# Antibody Fv variants against a BrnT family toxin

Target, a bacterial BrnT family toxin: MWDWDEEKRRSNLAKHGVDFAAIEDFEWSSALIRTDARRDYSELREAALGLIGPRVHFVAFTRRSGRIRIICLRKANGREEKLWIAERGS

Starting antibody Fv: VH: EVQLVQSGAEVKKPGESLKISCKGSGYNFNYYKIGWVRQMPGKGLEWMGMIVPFYDFTYYSEKFKVQVTISADKSISTAYLQWSSLKASDTAMYYCARTERRRGIRKEYWGQGTLVTVSS VL: DIVMTQTPLSLSVTPGQPASISCRSSQSLENLLGVDLLHWYLQKPGQSPQLLIYEASKRASGVPDRFSGSGSGTDFTLKISRVEAEDVGVYYCMQNIQLPKTFGQGTKVEIK

Modelled complex:
């Protein structure tokens, strides 16, 4: 279902302190999802803001050959947290 | 041991205010959202809304948005459901519930329910 | 809101016989991971609801293997291979693919 480059997993963990495996606990029902749908790309790049436990996280991913590939997973920054709260709170 | 303990049954008249509680223990209250579910007598379950204590963020089902207030007091690990002016149609059982997901495994913890009866 | 429709609404079963409950949603419940966010609950008489099946087919902790869930997208089924007296109560499906979360109407299961 999810797939990732193991080198990317290790570098993401080192850089952000978040293991890609945490994606299994991502709350899609309250997530904000954005597609970067440039028509000239061979694959769509997508991003979402959503809860893992008590904290909003950012995930970047793409769809390829029936699989979903994780590019980045990290805690949301202050601007992203405010966006998530505003879009869910209003 | 994770537990959600709700306040006791209430008998009220239309127009009165009410605040019922759901106290969480055995876990870090701030880390998990709490949802509220209504069950009218002889009827099914209706999801009312939730609070995410870490952000002090609430979400309401549109049906309940102006009828109730959901809140929490993190210092005593307690969530609340509150009416400013009760109606007879608010007569129902009210449950609080918490969902936990860890390594893909879903667990749920439900309070015992608080029966609210509103009648003249 | 996503509408969840259960059939039948009531079921009377001879002990030891199978039972089957259908749940249909007005929209697909499959998330971006291909996981169906459809869950089944049992509310026994006088008790709080309890999780039986999550993500369409996964049994919750402590749930006997006579309970199984199947289906995908918009059509889901809960099966009890051999109904026992302790299985009496009201069964609900629920989706959490989007807010607000919504339940089916419930299916009352009785022993005859």

## The site

The heavy chain met an acidic stretch of the target, Glu24 to Glu27, and a patch where Pro54 to Val56 lay beside the helix bearing Glu81 and Ile85. The light chain covered the target's Trp2, Trp28, Ser29 and Phe61. Residues are numbered sequentially along each chain, without an antibody numbering scheme.

All structures and binding outcomes here were computed predictions, and none was checked by experiment.

## CDR-H2 and the light-chain loops

The first design put isoleucine in place of heavy-chain Phe54, whose ring in CDR-H2 lay against target Pro54 and Arg55. Against the starting design, it likely lost on predicted binding and was dropped. The variant could not be placed reliably, so its contacts were unknown. A flat ring may suit this surface better than a branched side chain.

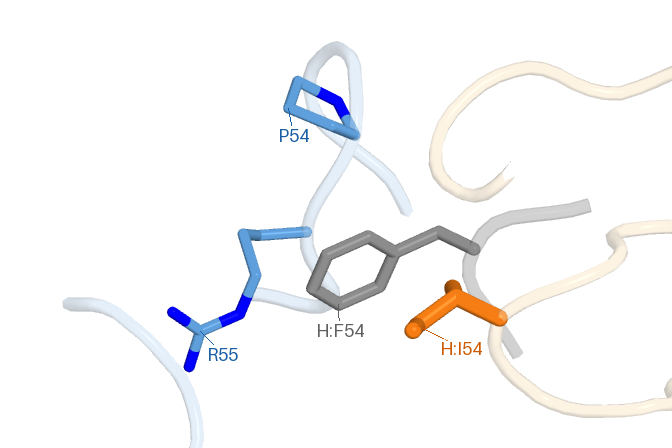
Isoleucine (orange) in place of heavy-chain Phe54 (gray), with target Pro54 and Arg55 in blue. The close-ups each come from a single predicted structure, whose polar contacts are dashed; only those that persist from model to model count as bonds in the text.

Next came aspartate in place of light-chain Asn96, a CDR-L3 residue whose backbone hydrogen-bonded to target Ser29. It counted as an upgrade to predicted binding, and this design became the current lead. Asp96 only grazed Ser29, without the hydrogen bond, so the contacts did not explain the gain.

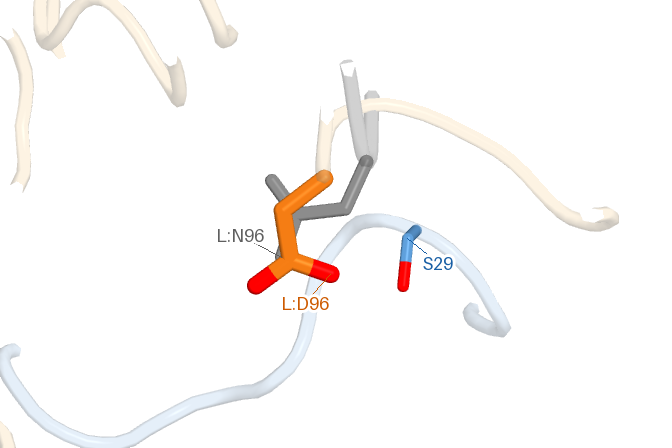
Aspartate in place of light-chain Asn96, with target Ser29.

Histidine was then tried in place of light-chain Leu33. This CDR-L1 leucine nestled against target Trp2, Trp28 and Ile68 and shared a backbone hydrogen bond with Met1. Following the substitution, the modelled complex showed severely impaired binding, and leucine stayed. No dependable pose emerged, but a polar ring was probably a poor match for such hydrophobic neighbours.

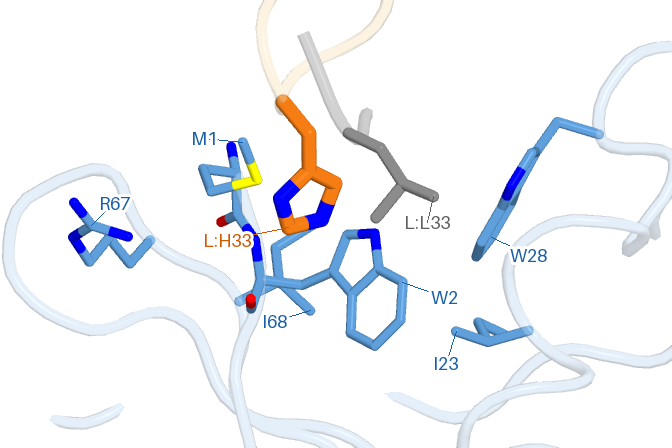
Histidine in place of light-chain Leu33, laid onto the earlier design's pose, with target Met1, Trp2, Trp28 and Ile68.

Another design had valine in place of heavy-chain Tyr55 in CDR-H2. The tyrosine touched target Arg55, Val56, Glu81 and Ile85, hydrogen-bonding to Glu81 and the Val56 backbone. Placed in the current lead, valine seemed unfavorable to predicted binding and was set aside. It only brushed target Pro54, Glu81 and Ile85, presumably too short to fill the space, and its side chain could form no hydrogen bonds.

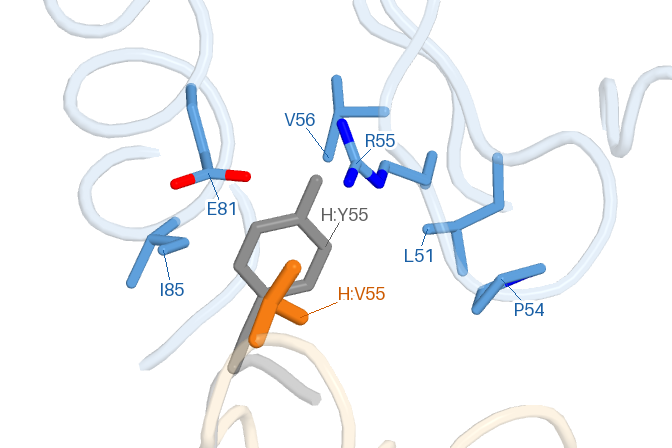
Valine in place of heavy-chain Tyr55, with target Pro54, Val56, Glu81 and Ile85.

## CDR-L1, CDR-H1 and CDR-H3

Leucine in place of light-chain Gly34 added a side chain where CDR-L1 had just reached target Met1. By the model's reckoning, the variant was about as good a binder as the current lead, which was retained. Leu34 made only glancing contact with target Met1 and Gly66, suggesting that little of it was buried.

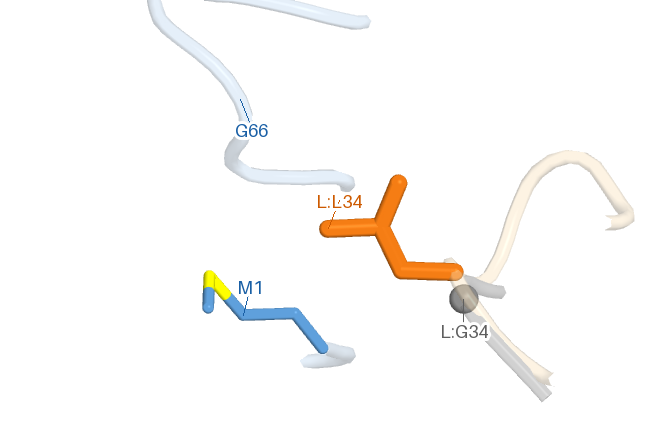
Leucine in place of light-chain Gly34, with target Met1 and Gly66.

In CDR-H1, aspartate went in place of heavy-chain Tyr31, which rested on target Pro54. Against the current lead, it likely won on predicted binding, and it was carried forward with light-chain Asp96. Asp31 also rested on Pro54, so contacts alone gave no reason. Its negative charge may have suited the neighbouring target Arg55, although no salt bridge appeared.

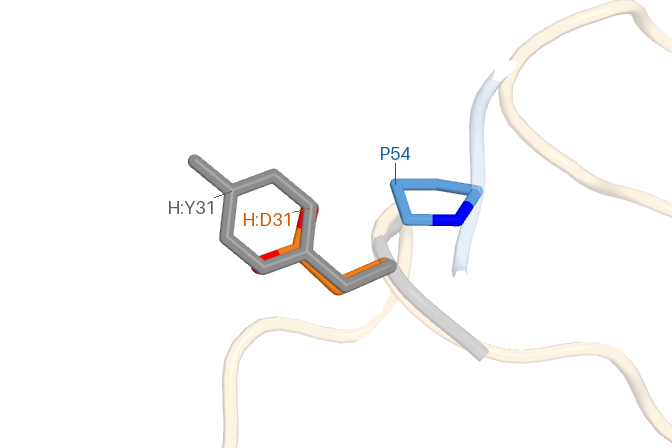
Aspartate in place of heavy-chain Tyr31, with target Pro54.

The next design carried glutamine in place of light-chain Leu32, a CDR-L1 residue lying against target Trp28 and Phe61. This was a roughly neutral substitution for predicted binding and was not kept. Gln32 held on to Trp28 and touched target Ile33 instead of Phe61, perhaps an even trade.

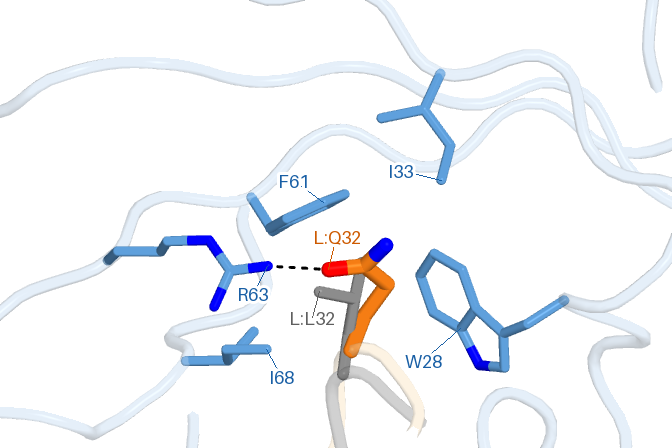
Glutamine in place of light-chain Leu32, with target Trp28, Ile33 and Phe61.

Asparagine in place of heavy-chain Arg102 removed a CDR-H3 charge at a position in faint contact with target Asp25. Afterwards, the modelled complex showed essentially unchanged binding, and arginine stayed. Asn102 met Asp25 just as lightly. Despite the acidic surroundings, the arginine's charge apparently contributed little.

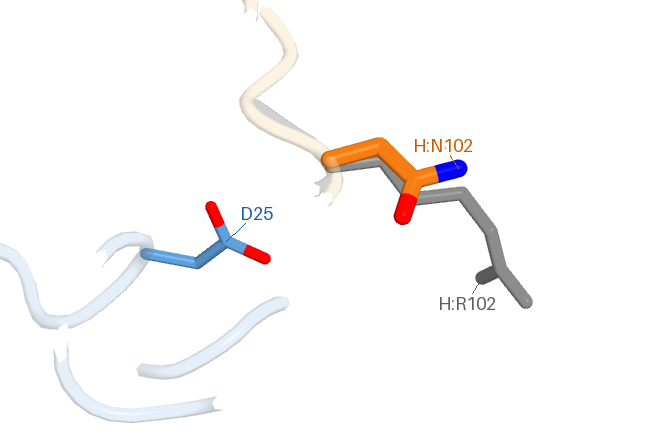
Asparagine in place of heavy-chain Arg102, with target Asp25.

Proline was tried in place of light-chain Leu32, which still lay against target Trp28 and Phe61. It seemed favorable to predicted binding and joined the two aspartates in the current lead. Pro32 kept both aromatic partners. Elsewhere, light-chain Leu33 gained contact with target Ile23, light-chain Leu99 with target Ser29, and heavy-chain Phe54 with target Pro54. Proline restricts the backbone as leucine and glutamine do not, so it may have held CDR-L1 in a shape that seated the Fv better.

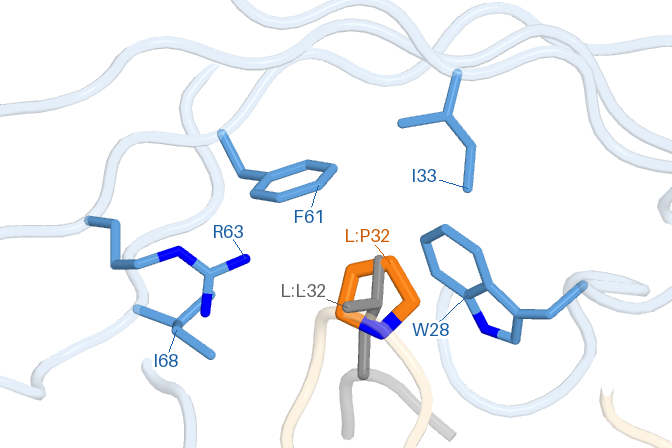
Proline in place of light-chain Leu32, with target Trp28, Ile33 and Phe61.

## The target's C-terminal region and the Trp28 loop

One design put asparagine in place of heavy-chain Thr58, whose backbone in CDR-H2 hydrogen-bonded to target Ser90. The model rated it about as good a binder as the current lead, and it was not adopted. Asn58 only skimmed target Gly89 and Ser90, and heavy-chain Tyr60 lost its backbone bond to Ser90. Heavy-chain Asp31 regained a contact with target Pro54 that had lapsed. Bonds to a chain end, which is often mobile, were probably worth little.

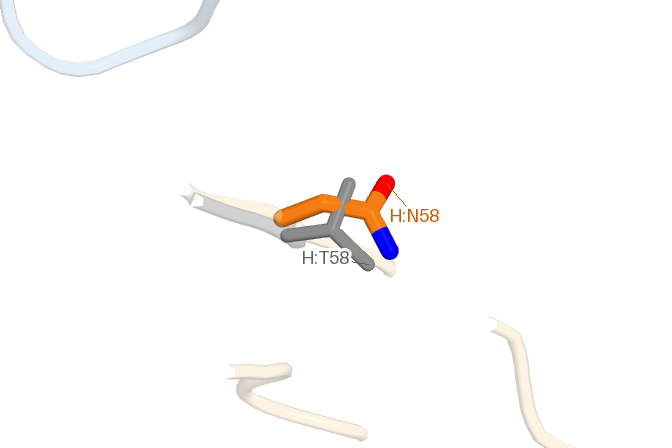
Asparagine in place of heavy-chain Thr58, with no target residue near enough to be drawn.

Tryptophan in place of heavy-chain Tyr55 enlarged a ring that now touched target Leu51, Arg55, Val56, Glu81 and Ile85, with hydrogen bonds to Glu81 and the Val56 backbone. Against the current lead, it likely lost heavily on predicted binding and was discarded. Trp55 still touched Val56, Glu81 and Ile85, but hydrogen-bonded to the target's Pro54 backbone instead. Heavy-chain Phe57 lost contact with target Ile85, while target Ser90 gained a bond to heavy-chain Thr58 and lost its bond to heavy-chain Tyr60. The larger ring probably unsettled the loop while failing to replace tyrosine's hydroxyl.

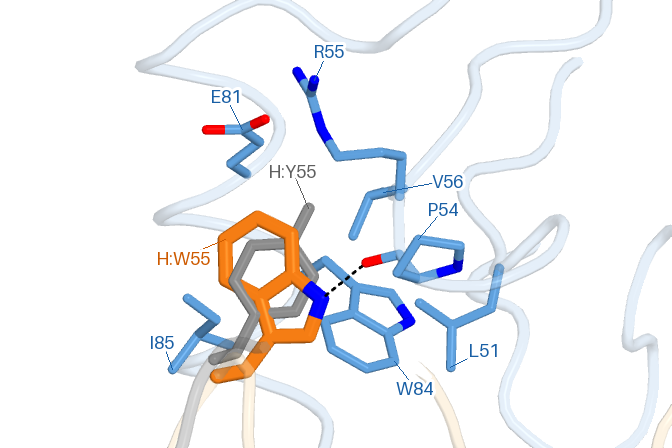
Tryptophan in place of heavy-chain Tyr55, with target Pro54, Val56, Glu81 and Ile85.

In CDR-L1, valine went in place of light-chain Asn31, which leaned on target Trp28. This was a downgrade to predicted binding, so asparagine stayed. Val31 still reached Trp28, but light-chain Pro32 lost target Phe61 and light-chain Leu33 lost Trp28. Branching close to the backbone may have nudged these neighbours off the aromatic patch.

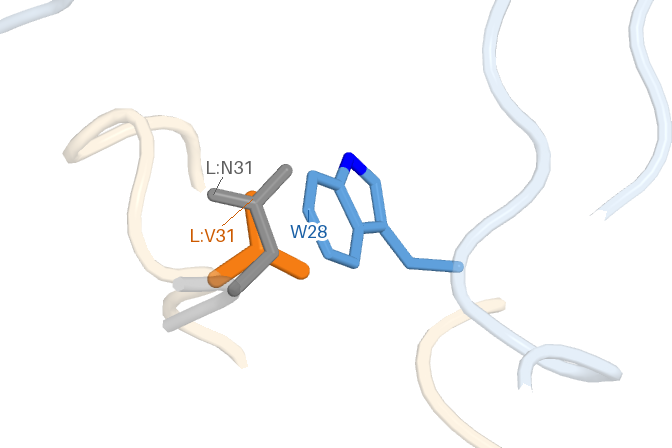
Valine in place of light-chain Asn31, with target Trp28.

Histidine in place of heavy-chain Tyr55 brought a smaller ring to the position that bonded to target Glu81 and the Val56 backbone. Following this substitution, the modelled complex showed impaired binding, and tyrosine was retained. His55 preserved most contacts, including the Val56 bond, but lost target Leu51 and the bond to Glu81. Valine and tryptophan had also lacked that bond, suggesting that the hydroxyl's reach mattered.

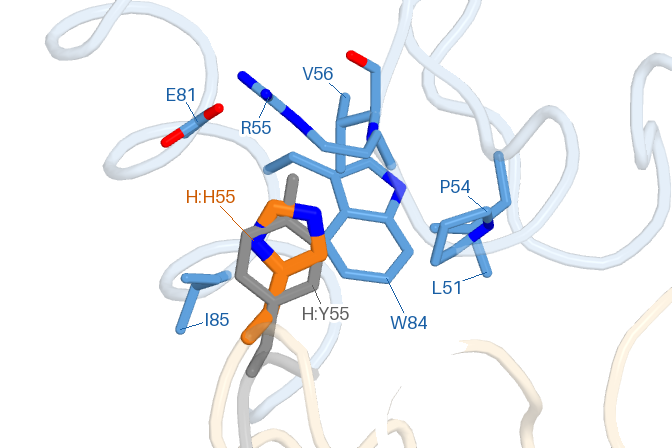
Histidine in place of heavy-chain Tyr55, with target Leu51, Val56, Glu81 and Ile85.

Tryptophan was tried in place of light-chain Leu33, which sat against target Trp2, Ile23 and Trp28, its backbone bonded to that of Met1. It seemed unfavorable to predicted binding and was not kept. Trp33 retained those contacts and added target Phe61, Ile68 and Ile70, while light-chain Pro32 lost Phe61. The bulky ring may have crowded its neighbour, so that touching more of the target did not mean fitting better.

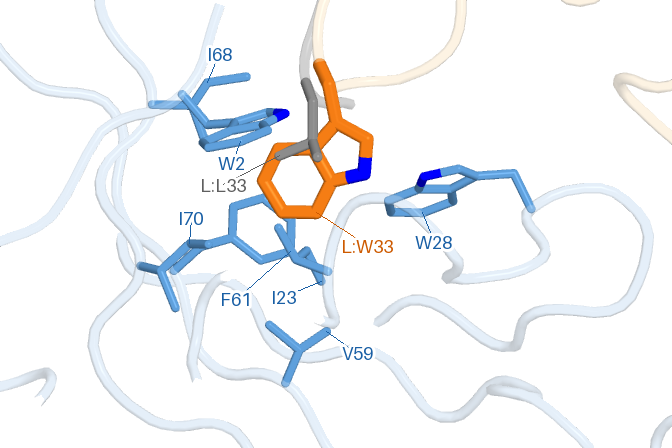
Tryptophan in place of light-chain Leu33, with target Trp2, Ile23, Trp28, Phe61, Ile68 and Ile70.

In CDR-L3, isoleucine went in place of light-chain Leu99, which lay along target Ser29 and Ser30. By the model's reckoning, it bound about as well as the current lead, which stood. Ile99 kept both contacts, reached target Arg88 and formed a backbone hydrogen bond with Ser29, while heavy-chain Tyr60 lost its bond to target Ser90. The two similar side chains appeared interchangeable here.

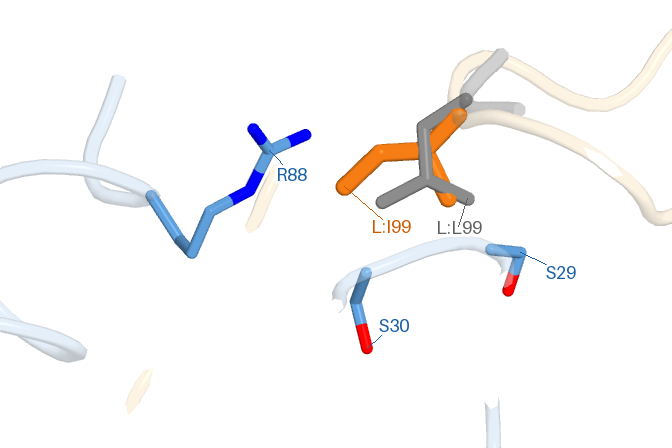
Isoleucine in place of light-chain Leu99, with target Ser29, Ser30 and Arg88.

## The whole interface

The best design combined aspartate in place of heavy-chain Tyr31, proline in place of light-chain Leu32 and aspartate in place of light-chain Asn96. Its predicted binding was far better than the starting design's, and its interface was modelled with moderate confidence.

Its sequence: VH: EVQLVQSGAEVKKPGESLKISCKGSGYNFNDYKIGWVRQMPGKGLEWMGMIVPFYDFTYYSEKFKVQVTISADKSISTAYLQWSSLKASDTAMYYCARTERRRGIRKEYWGQGTLVTVSS VL: DIVMTQTPLSLSVTPGQPASISCRSSQSLENPLGVDLLHWYLQKPGQSPQLLIYEASKRASGVPDRFSGSGSGTDFTLKISRVEAEDVGVYYCMQDIQLPKTFGQGTKVEIK

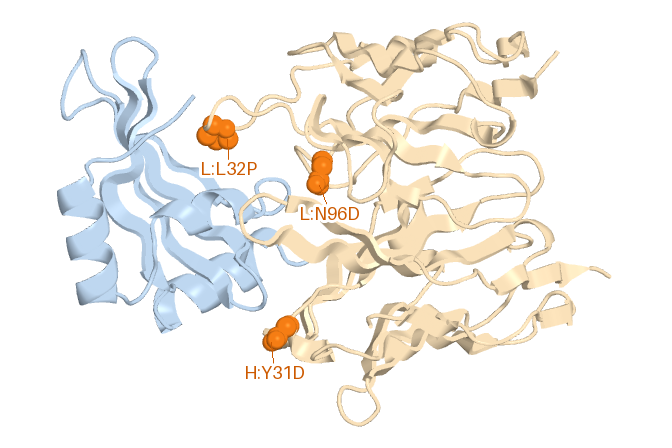
The final complex, with the target pale blue, the binder pale orange and side chains that differ from the start as orange spheres.

The predictions favored aromatic residues in CDR-H2: heavy-chain Phe54 against target Pro54 and Arg55, and specifically tyrosine at heavy-chain 55, bonding to target Glu81 and Val56. Around target Trp28, they favored light-chain Asn31, a rigid Pro32 and a medium-sized, hydrophobic Leu33. Aspartate was preferred at heavy-chain 31 and light-chain 96, for unclear reasons. Heavy-chain Lys33 formed a salt bridge with target Glu27, and heavy-chain Arg101, Arg103 and Gly104 hydrogen-bonded to target Glu24 or Asp25, though these positions were never varied.

The substitutions tried at light-chain 34 and 99 and heavy-chain 58 and 102 made little predicted difference. The predictions argued against losing the ring at heavy-chain 54, exchanging heavy-chain Tyr55 even for another aromatic residue, putting valine at light-chain 31, and placing a polar or oversized ring at light-chain 33.